Designing a minibinder against a DUF3253 domain-containing protein

This site poses a mixed chemical problem. One side is helical, with prolines and a tryptophan among polar residues; the other is loop and strand, rich in arginine and lysine. A binder has to cover nonpolar surface while accommodating charged groups that water already solvates well.

The target, a DUF3253 domain-containing protein, is: MSGMSQTDDLESAILRLAAERGAGRTICPSEAARAIGGDHPDGWGPLMQPIRRIAVRLMKEGRIIITRKGRPVDPDDFRGVYRLSLPSSE

The 90-residue starting binder is: QPPLPPGLAESTFKRIMPDIYEQAQKNYPQELEQLKNATLEQAGELMAILGDYDGVYDPETGRFVSKDDPEEDRDKQDLFDAFRQVVAEQ

Predicted structure:
């Protein structure tokens, strides 16, 4: 029961927070983790792993951009701390 | 500063940054091994490497310093503060 709604809640939090930040700006994935898991690191920390998988899927669907150092990553091969933004239109 | 209890730094890192931990097992296995017996200051230095961070942890000031991104520096500091919080609660 809890596993089904968690993925939907995390995806919704990612997309809502990125939209609130606005195109051309980024969020840290821990912002989405805290929105669902609370402010204590034992609550949000474990959510960082499913958030990464969701972020990769959303990027492949063209709905989010994963960046490091201001540049889009290869969603199949990236390391370290990353940020998230909506795709921009030019 | 005395070392943290054996394994505490590594297990805490795994709990609150599980996505980065998984990648570090492949990319930085020696640094993960060093984390098992780290002091808190050493954990800061190691976590910069483990997170693939361009900057450094400066133990004199307690700050993460990069060349060009204060937002990334803040994200790294927030993660380390979360790490310190969980460690102190043990």
């Amino acid at each position: 029961m809890s596993g089904m709604s968690q993925t939907d809640d995390l995806e919704s939090a990612i997309l809502r927070l990125a939209a609130e930040r606005g195109a051309g700006r980024t969020i840290c994935p821990s912002e989405a983790a805290r929105a669902i898991g609370g402010d204590h690191p034992d609550g949000w920390g474990p959510l960082m792993q499913p958030i990464r998988r969701i972020a990769v899927r959303l990027m492949k669907e063209g709905r989010i951009i994963i960046t490091r150092k201001g540049r889009p990553v290869d969603p199949d091969d990236f390391r370290g701390v990353y940020r998230l933004s909506l795709p921009s239109s030019e | 500063q005395p070392p943290l209890p054996p394994g505490l730094a590594e297990s805490t890192f795994k709990r609150i940054m599980p996505d980065i931990y998984e990648q570090a097992q492949k990319n930085y296995p020696q640094e993960l091994e060093q984390l098992k017996n780290a002091t808190l200051e050493q954990a800061g230095e190691l976590m910069a490497i483990l997170g693939d961070y361009d900057g450094v942890y400066d133990p004199e000031t307690g700050r993460f310093v990069s060349k060009d991104d204060p937002e990334e520096d803040r994200d790294k500091q927030d993660l380390f503060d979360a790490f310190r919080q969980v460690v102190a609660e043990q």

Every structure and binding outcome here comes from prediction, and none from measurement. Each variant is built on and compared with the incumbent, the best design so far. Replacements are always in the binder.

1. Q: If I introduce Glu89Asp, does predicted binding go down? A: Yes, it drops sharply. Glu89, in the binder's fifth helix, hydrogen-bonds to target His40, which aspartate hardly reaches. Binder Pro18 and Asp19 also lose their packing on target Pro46 and Met48, respectively. The charge is unchanged, so the shorter side chain is the likely problem. The starting design stays.

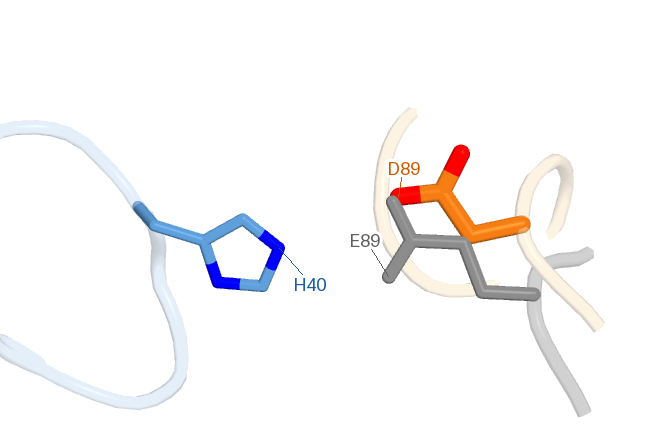
Glu89Asp beside target His40, with the old side chain gray, the new one orange and target residues blue. The close-ups each come from a single predicted structure, whose polar contacts are dashed; the description keeps to bonds found in a majority of the models.

2. Q: Suppose Ser11Ala, Tyr53Phe and Glu71Asp were introduced. What would happen to predicted binding? A: Probably little change. Position 11, in the first helix, makes no lasting contact either way. Loop residue 53 begins packing on target Val81. In the fifth helix, Asp71 keeps glutamate's packing and salt bridge with target Arg83 and adds a hydrogen bond to target Thr26. The added contacts bring no net gain, and nothing is carried forward.

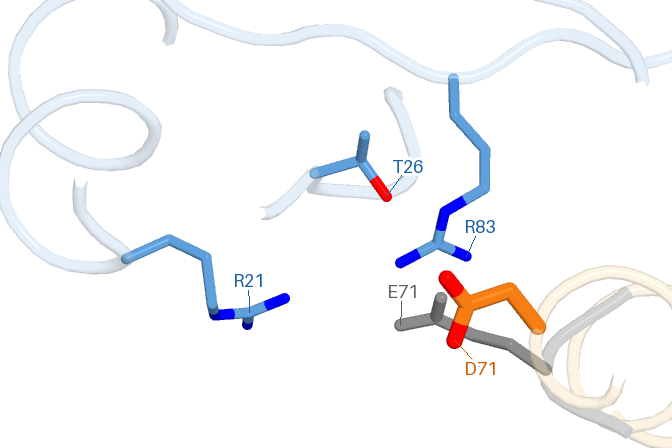
Glu71Asp with target Arg21, Thr26 and Arg83.

3. Q: Is the variant with Asp19Glu and Glu89Met a stronger or weaker predicted binder than the incumbent? A: Much weaker, with no reliable placement on the target. Asp19, in the second helix, had packed on target Met48 and Arg52 and formed a salt bridge with that arginine. Glutamate may overshoot this fit, while methionine cannot reproduce Glu89's hydrogen bond to target His40. Either could be responsible.

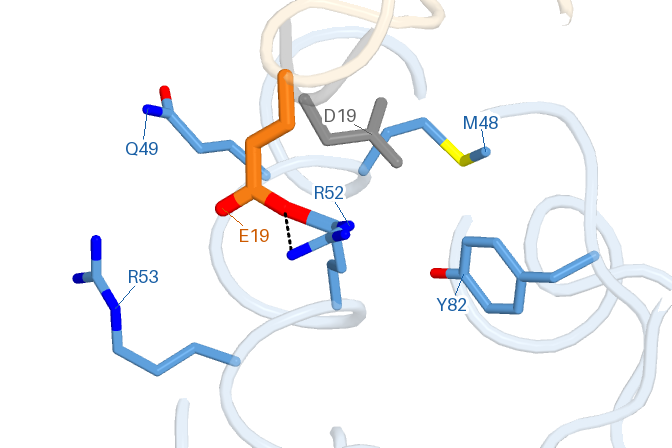
Asp19Glu with target Met48, Gln49, Arg52, Arg53 and Tyr82.

4. Q: Do Asp19Glu, Gly51Leu and Val86Gln make the modelled binder stickier? A: No, far less sticky, and its position becomes uncertain. Before the change, Gly51 in the fourth helix makes a backbone hydrogen bond with target Val81, and Val86 in the fifth packs on target Pro41, a nonpolar ring that may suit glutamine poorly. Asp19Glu is suspect because it recurs from the previous variant, but it is never tested alone.

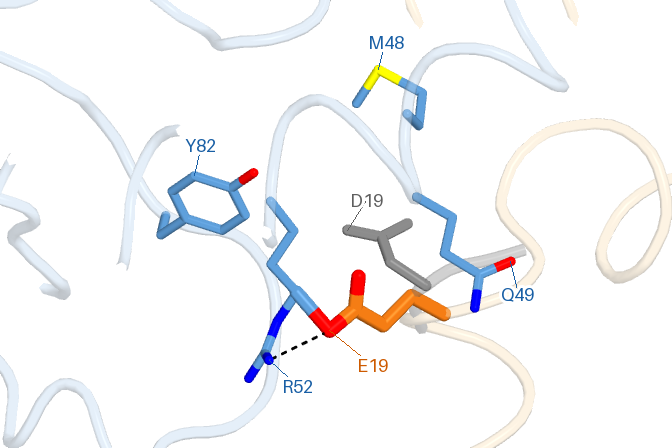
Asp19Glu with target Met48, Gln49, Arg52 and Tyr82.

5. Q: If I introduce Gly51Leu alone, does predicted binding go down? A: No, it goes up. Glycine's backbone hydrogen bond with target Val81 gives way to leucine packing on that valine. Binder Gln23 loses a hydrogen bond to the backbone of target Phe78, but covering nonpolar surface apparently outweighs the losses. So leucine by itself does not explain the previous result. This variant becomes the incumbent.

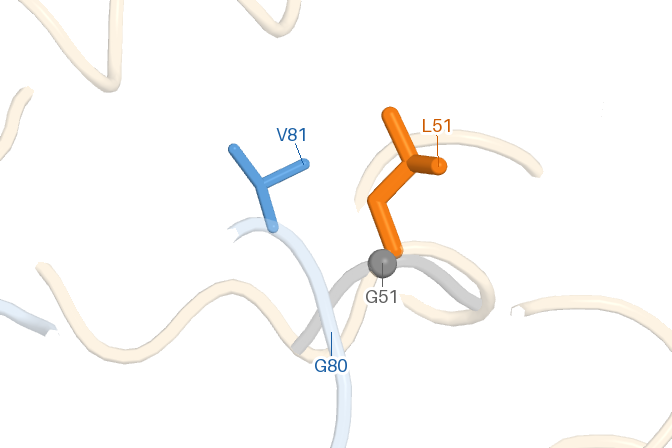
Gly51Leu with target Gly80 and Val81.

6. Q: Suppose Gln23Phe and Asp54Ser were introduced. What would happen to predicted binding? A: It would probably weaken. In the second helix, Gln23 packs on target Arg52, whereas phenylalanine lies against target Arg79. Binder Asn27 loses its hold on that arginine, and binder Tyr28 hydrogen-bonds to it instead. In the loop, Ser54 gives up a faint contact with target Lys69. The ring may crowd its neighbors, though removing an acid near a basic surface could also hurt.

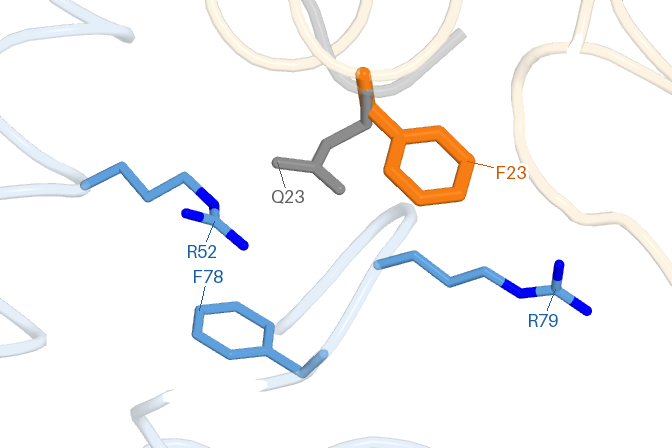
Gln23Phe with target Arg52, Phe78 and Arg79.

7. Q: Is the Met17Phe variant a stronger or weaker predicted binder than the incumbent? A: Weaker. Met17, in the loop before the second helix, has no persistent target contact, while phenylalanine packs on target Trp44 and Gly45. However, binder Pro18 loses target Gly45, and binder Asp19 shifts its packing from target Arg52 to Gln49. The ring seems to win its contacts by displacing neighbors that already fit.

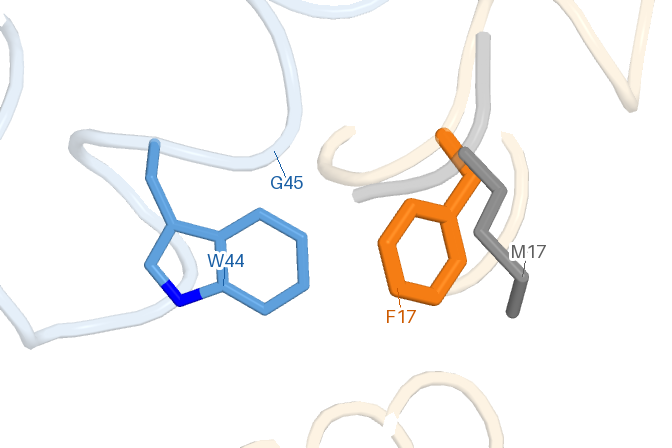
Met17Phe with target Trp44 and Gly45.

8. Q: Does Ile16Lys make the modelled binder stickier? A: No, much less sticky, and no dependable complex emerges. Ile16, in the first helix, packs on target Pro41. A branched hydrocarbon suits that ring, whereas lysine probably brings a charge into a place where shedding water is costly.

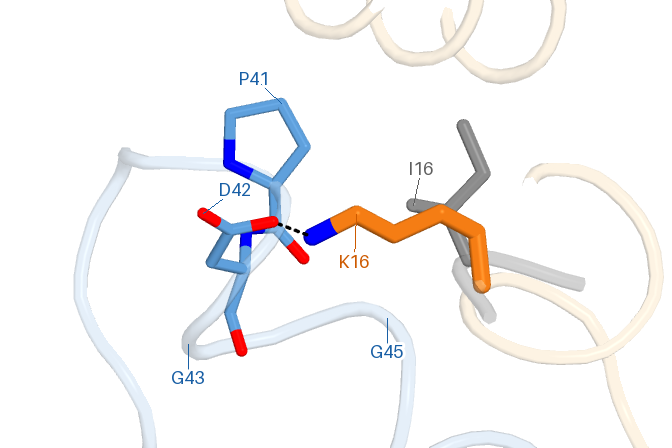
Ile16Lys with target Pro41, Asp42, Gly43 and Gly45.

9. Q: If I introduce Arg15Gln, Asp54His and Glu72Leu, does predicted binding go down? A: Yes, steeply. In the first helix, Arg15's salt bridge with target Asp42 becomes a neutral hydrogen bond. His54 gains packing and a hydrogen bond with target Lys69. In the fifth helix, Glu72 had packed on target Arg68 and Arg83 and hydrogen-bonded to the target's Lys69 backbone; leucine only packs, on target Lys69, Val81 and Arg83. Lost charge complementarity is a plausible cause, but no single replacement can be blamed.

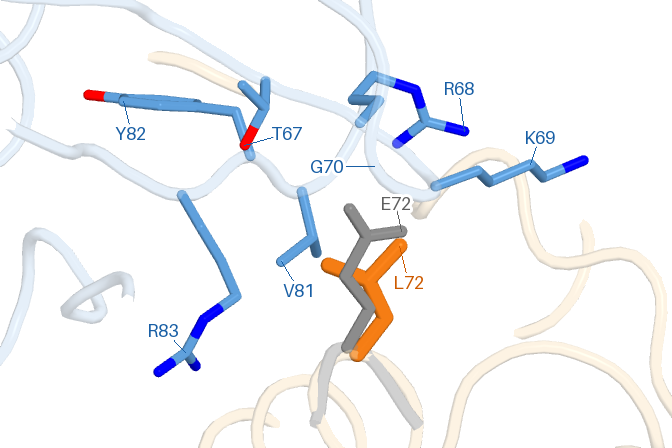
Glu72Leu with target Arg68, Lys69, Val81, Arg83 and their neighbors.

10. Q: Suppose Pro18His were introduced. What would happen to predicted binding? A: It would probably weaken greatly, with no trustworthy bound arrangement. Pro18 begins the second helix and rests on target Gly45, Pro46 and Gln49. Proline is compact and restrains the backbone, so a larger, polar ring may spoil both the close fit and the start of the helix.

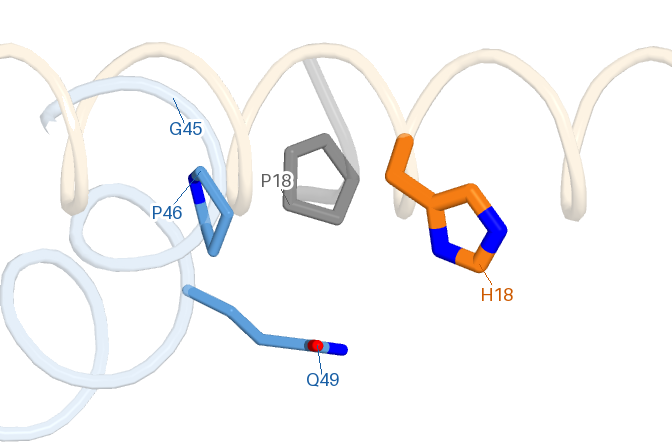
Pro18His laid onto the earlier design's pose, with target Gly45, Pro46 and Gln49.

11. Q: Is the variant with Tyr53Gly, Glu60Lys and Leu79Asp a stronger or weaker predicted binder? A: Neither, about on par with the incumbent. Loop positions 53 and 60 stay clear of the target. Leu79, in the fifth helix, packs on target Trp44, while aspartate only grazes target Trp44 and Val81. The contacts do not explain why losing this packing costs so little. The incumbent stays.

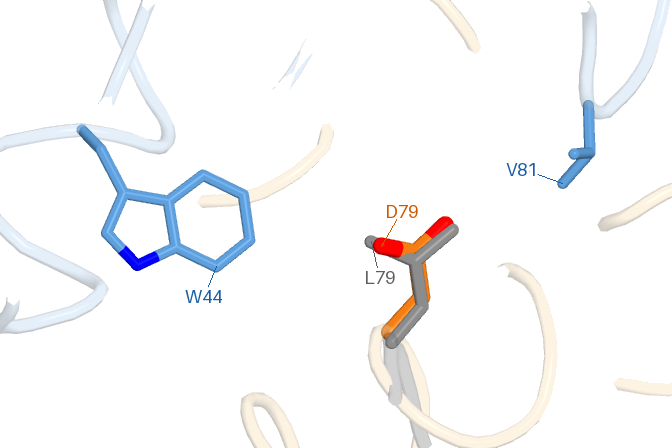
Leu79Asp with target Trp44 and Val81.

12. Q: Does Pro18Lys make the modelled binder stickier? A: No, far less sticky, again without a reliable placement. Long, flexible lysine replaces the ring that sat on target Gly45, Pro46 and Gln49. Two quite different side chains now fare alike here, which suggests that proline's small, rigid shape is what matters.

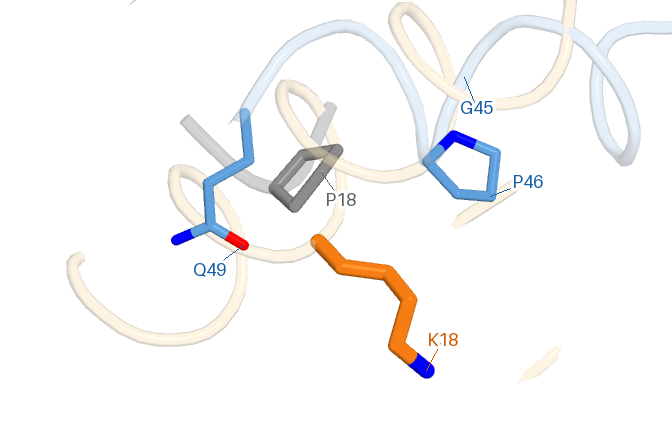
Pro18Lys laid onto the earlier design's pose, with target Gly45, Pro46 and Gln49.

13. Q: If I introduce Ala82Ser, does predicted binding go down? A: No, it holds steady. Serine, in the fifth helix, packs on target Pro41 and Trp44 just as alanine does. Staying small appears to be enough to preserve the fit, even with an added hydroxyl. The incumbent keeps alanine.

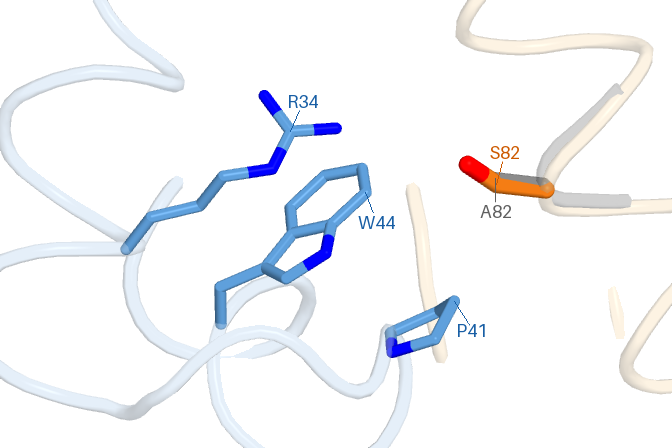
Ala82Ser with target Arg34, Pro41 and Trp44.

14. Q: Suppose Tyr28Ile, Asp68Phe and Gln85Arg were introduced. What would happen to predicted binding? A: Probably little change at all. Loop position 28 only brushes target Arg79 either way, and Phe68, also in a loop, loses aspartate's packing on target Lys69. In the fifth helix, Arg85 keeps glutamine's packing on target Pro41 and adds target His40. Elsewhere, binder Ile20 gains target Gly80, while binder Asn27 loses its hydrogen bond to target Arg79. Gains and losses may cancel, and none of the replacements is kept.

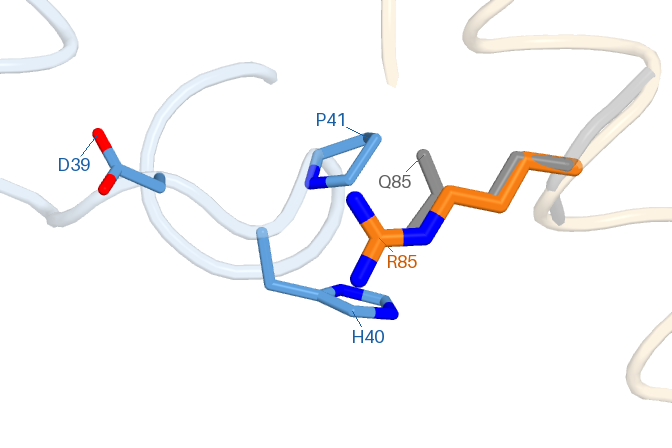
Gln85Arg with target Asp39, His40 and Pro41.

15. Q: Is the Leu51Met variant a stronger or weaker predicted binder than the incumbent? A: Neither, they are roughly level. Methionine packs on target Val81 as leucine does, suggesting that the position rewards a sizeable nonpolar side chain without demanding one exact shape. Leucine stays.

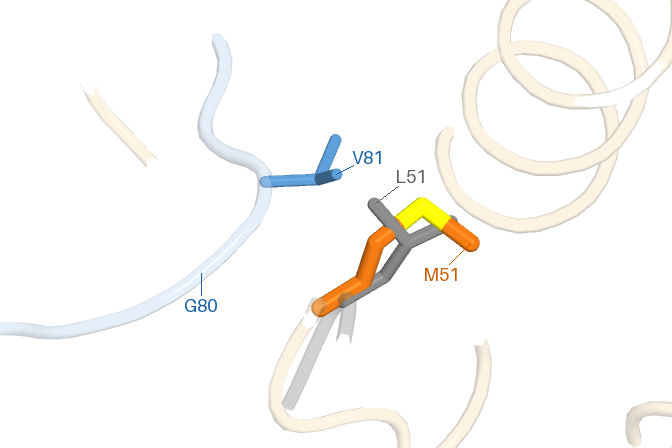
Leu51Met with target Gly80 and Val81.

16. Q: Do Asn27His and Asp52Glu make the modelled binder stickier? A: Yes, stickier. His27, in the second helix, keeps asparagine's hydrogen bond and packing with target Arg79. Loop residue Asp52 had a salt bridge and a backbone hydrogen bond with target Arg68 and packed on target Arg79; the longer glutamate forms salt bridges with both arginines. Binder Gln23 also gains packing on target Arg79. Better engagement of that arginine may explain the gain, but the credit belongs to the pair, which enters the incumbent.

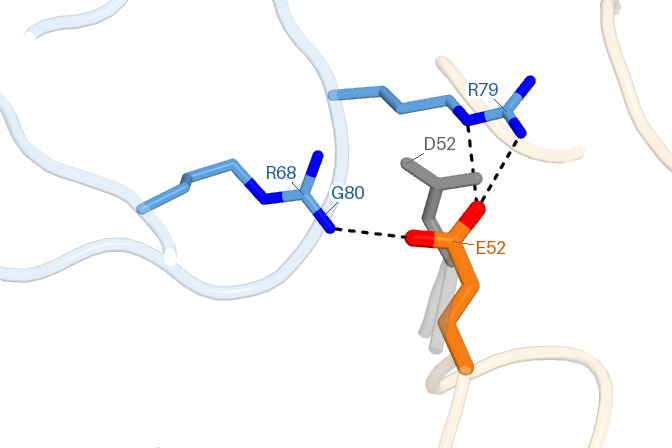
Asp52Glu with target Arg68, Arg79 and Gly80.

17. Q: If I introduce Leu50Phe, Glu52Ile and Tyr53Ile, does predicted binding go down? A: No, it rises. Ile52 gives up glutamate's salt bridges and packs on target Arg79 and Gly80. Position 50, in the fourth helix, and loop position 53 make no lasting target contact, though they could reshape the binder locally. Binder Ile20 gains packing on target Gly80, and binder Asp68 a salt bridge with target Lys69. Close packing may be worth more here than exposed ion pairs, but the replacements are tested only together. All three are kept.

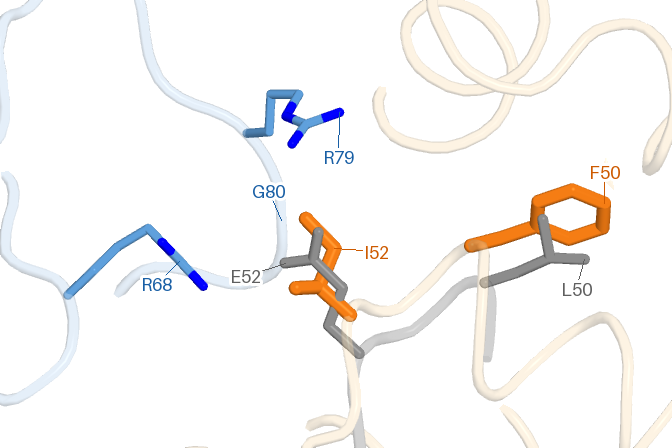
Glu52Ile and Leu50Phe with target Arg68, Arg79 and Gly80.

This last variant is the best overall and is predicted to bind far better than the start, with a confidently modelled interface. It carries Asn27His, Leu50Phe, Gly51Leu, Asp52Ile and Tyr53Ile.

Its sequence is: QPPLPPGLAESTFKRIMPDIYEQAQKHYPQELEQLKNATLEQAGELMAIFLIIDGVYDPETGRFVSKDDPEEDRDKQDLFDAFRQVVAEQ

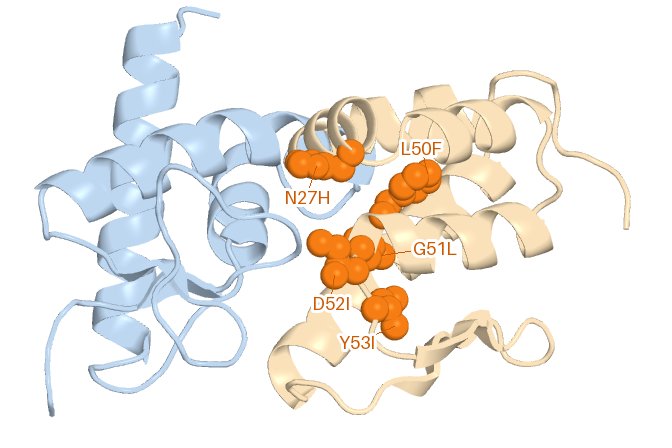
The whole final complex, with the target pale blue, the binder pale orange and side chains that differ from the start as orange spheres.

What does this target want from a binder? On its helical side, the predictions favor a close, largely nonpolar fit: binder Ile16 on target Pro41, binder Pro18 on target Gly45 and Pro46, and a small residue at binder position 82 against target Pro41 and Trp44. They also favor the reach of binder Glu89 toward target His40. Binder Arg15, paired with target Asp42, and binder Asp19, against target Met48 and Arg52, look worth keeping, though neither is changed alone.

On the basic side, the predictions favor leucine or methionine at binder position 51, which packs on target Val81 when introduced, although that contact is not evident in the final model. The best design covers target Arg79 and Gly80 with binder Ile20, His27 and Ile52, and sets binder acids at 68, 71, 72 and 75 against target Arg68, Lys69 and Arg83.

The predictions argue against lysine at binder position 16, histidine or lysine at 18, phenylalanine at 17 and aspartate at 89. They favor added packing where it leaves the fit on the target's helical side intact.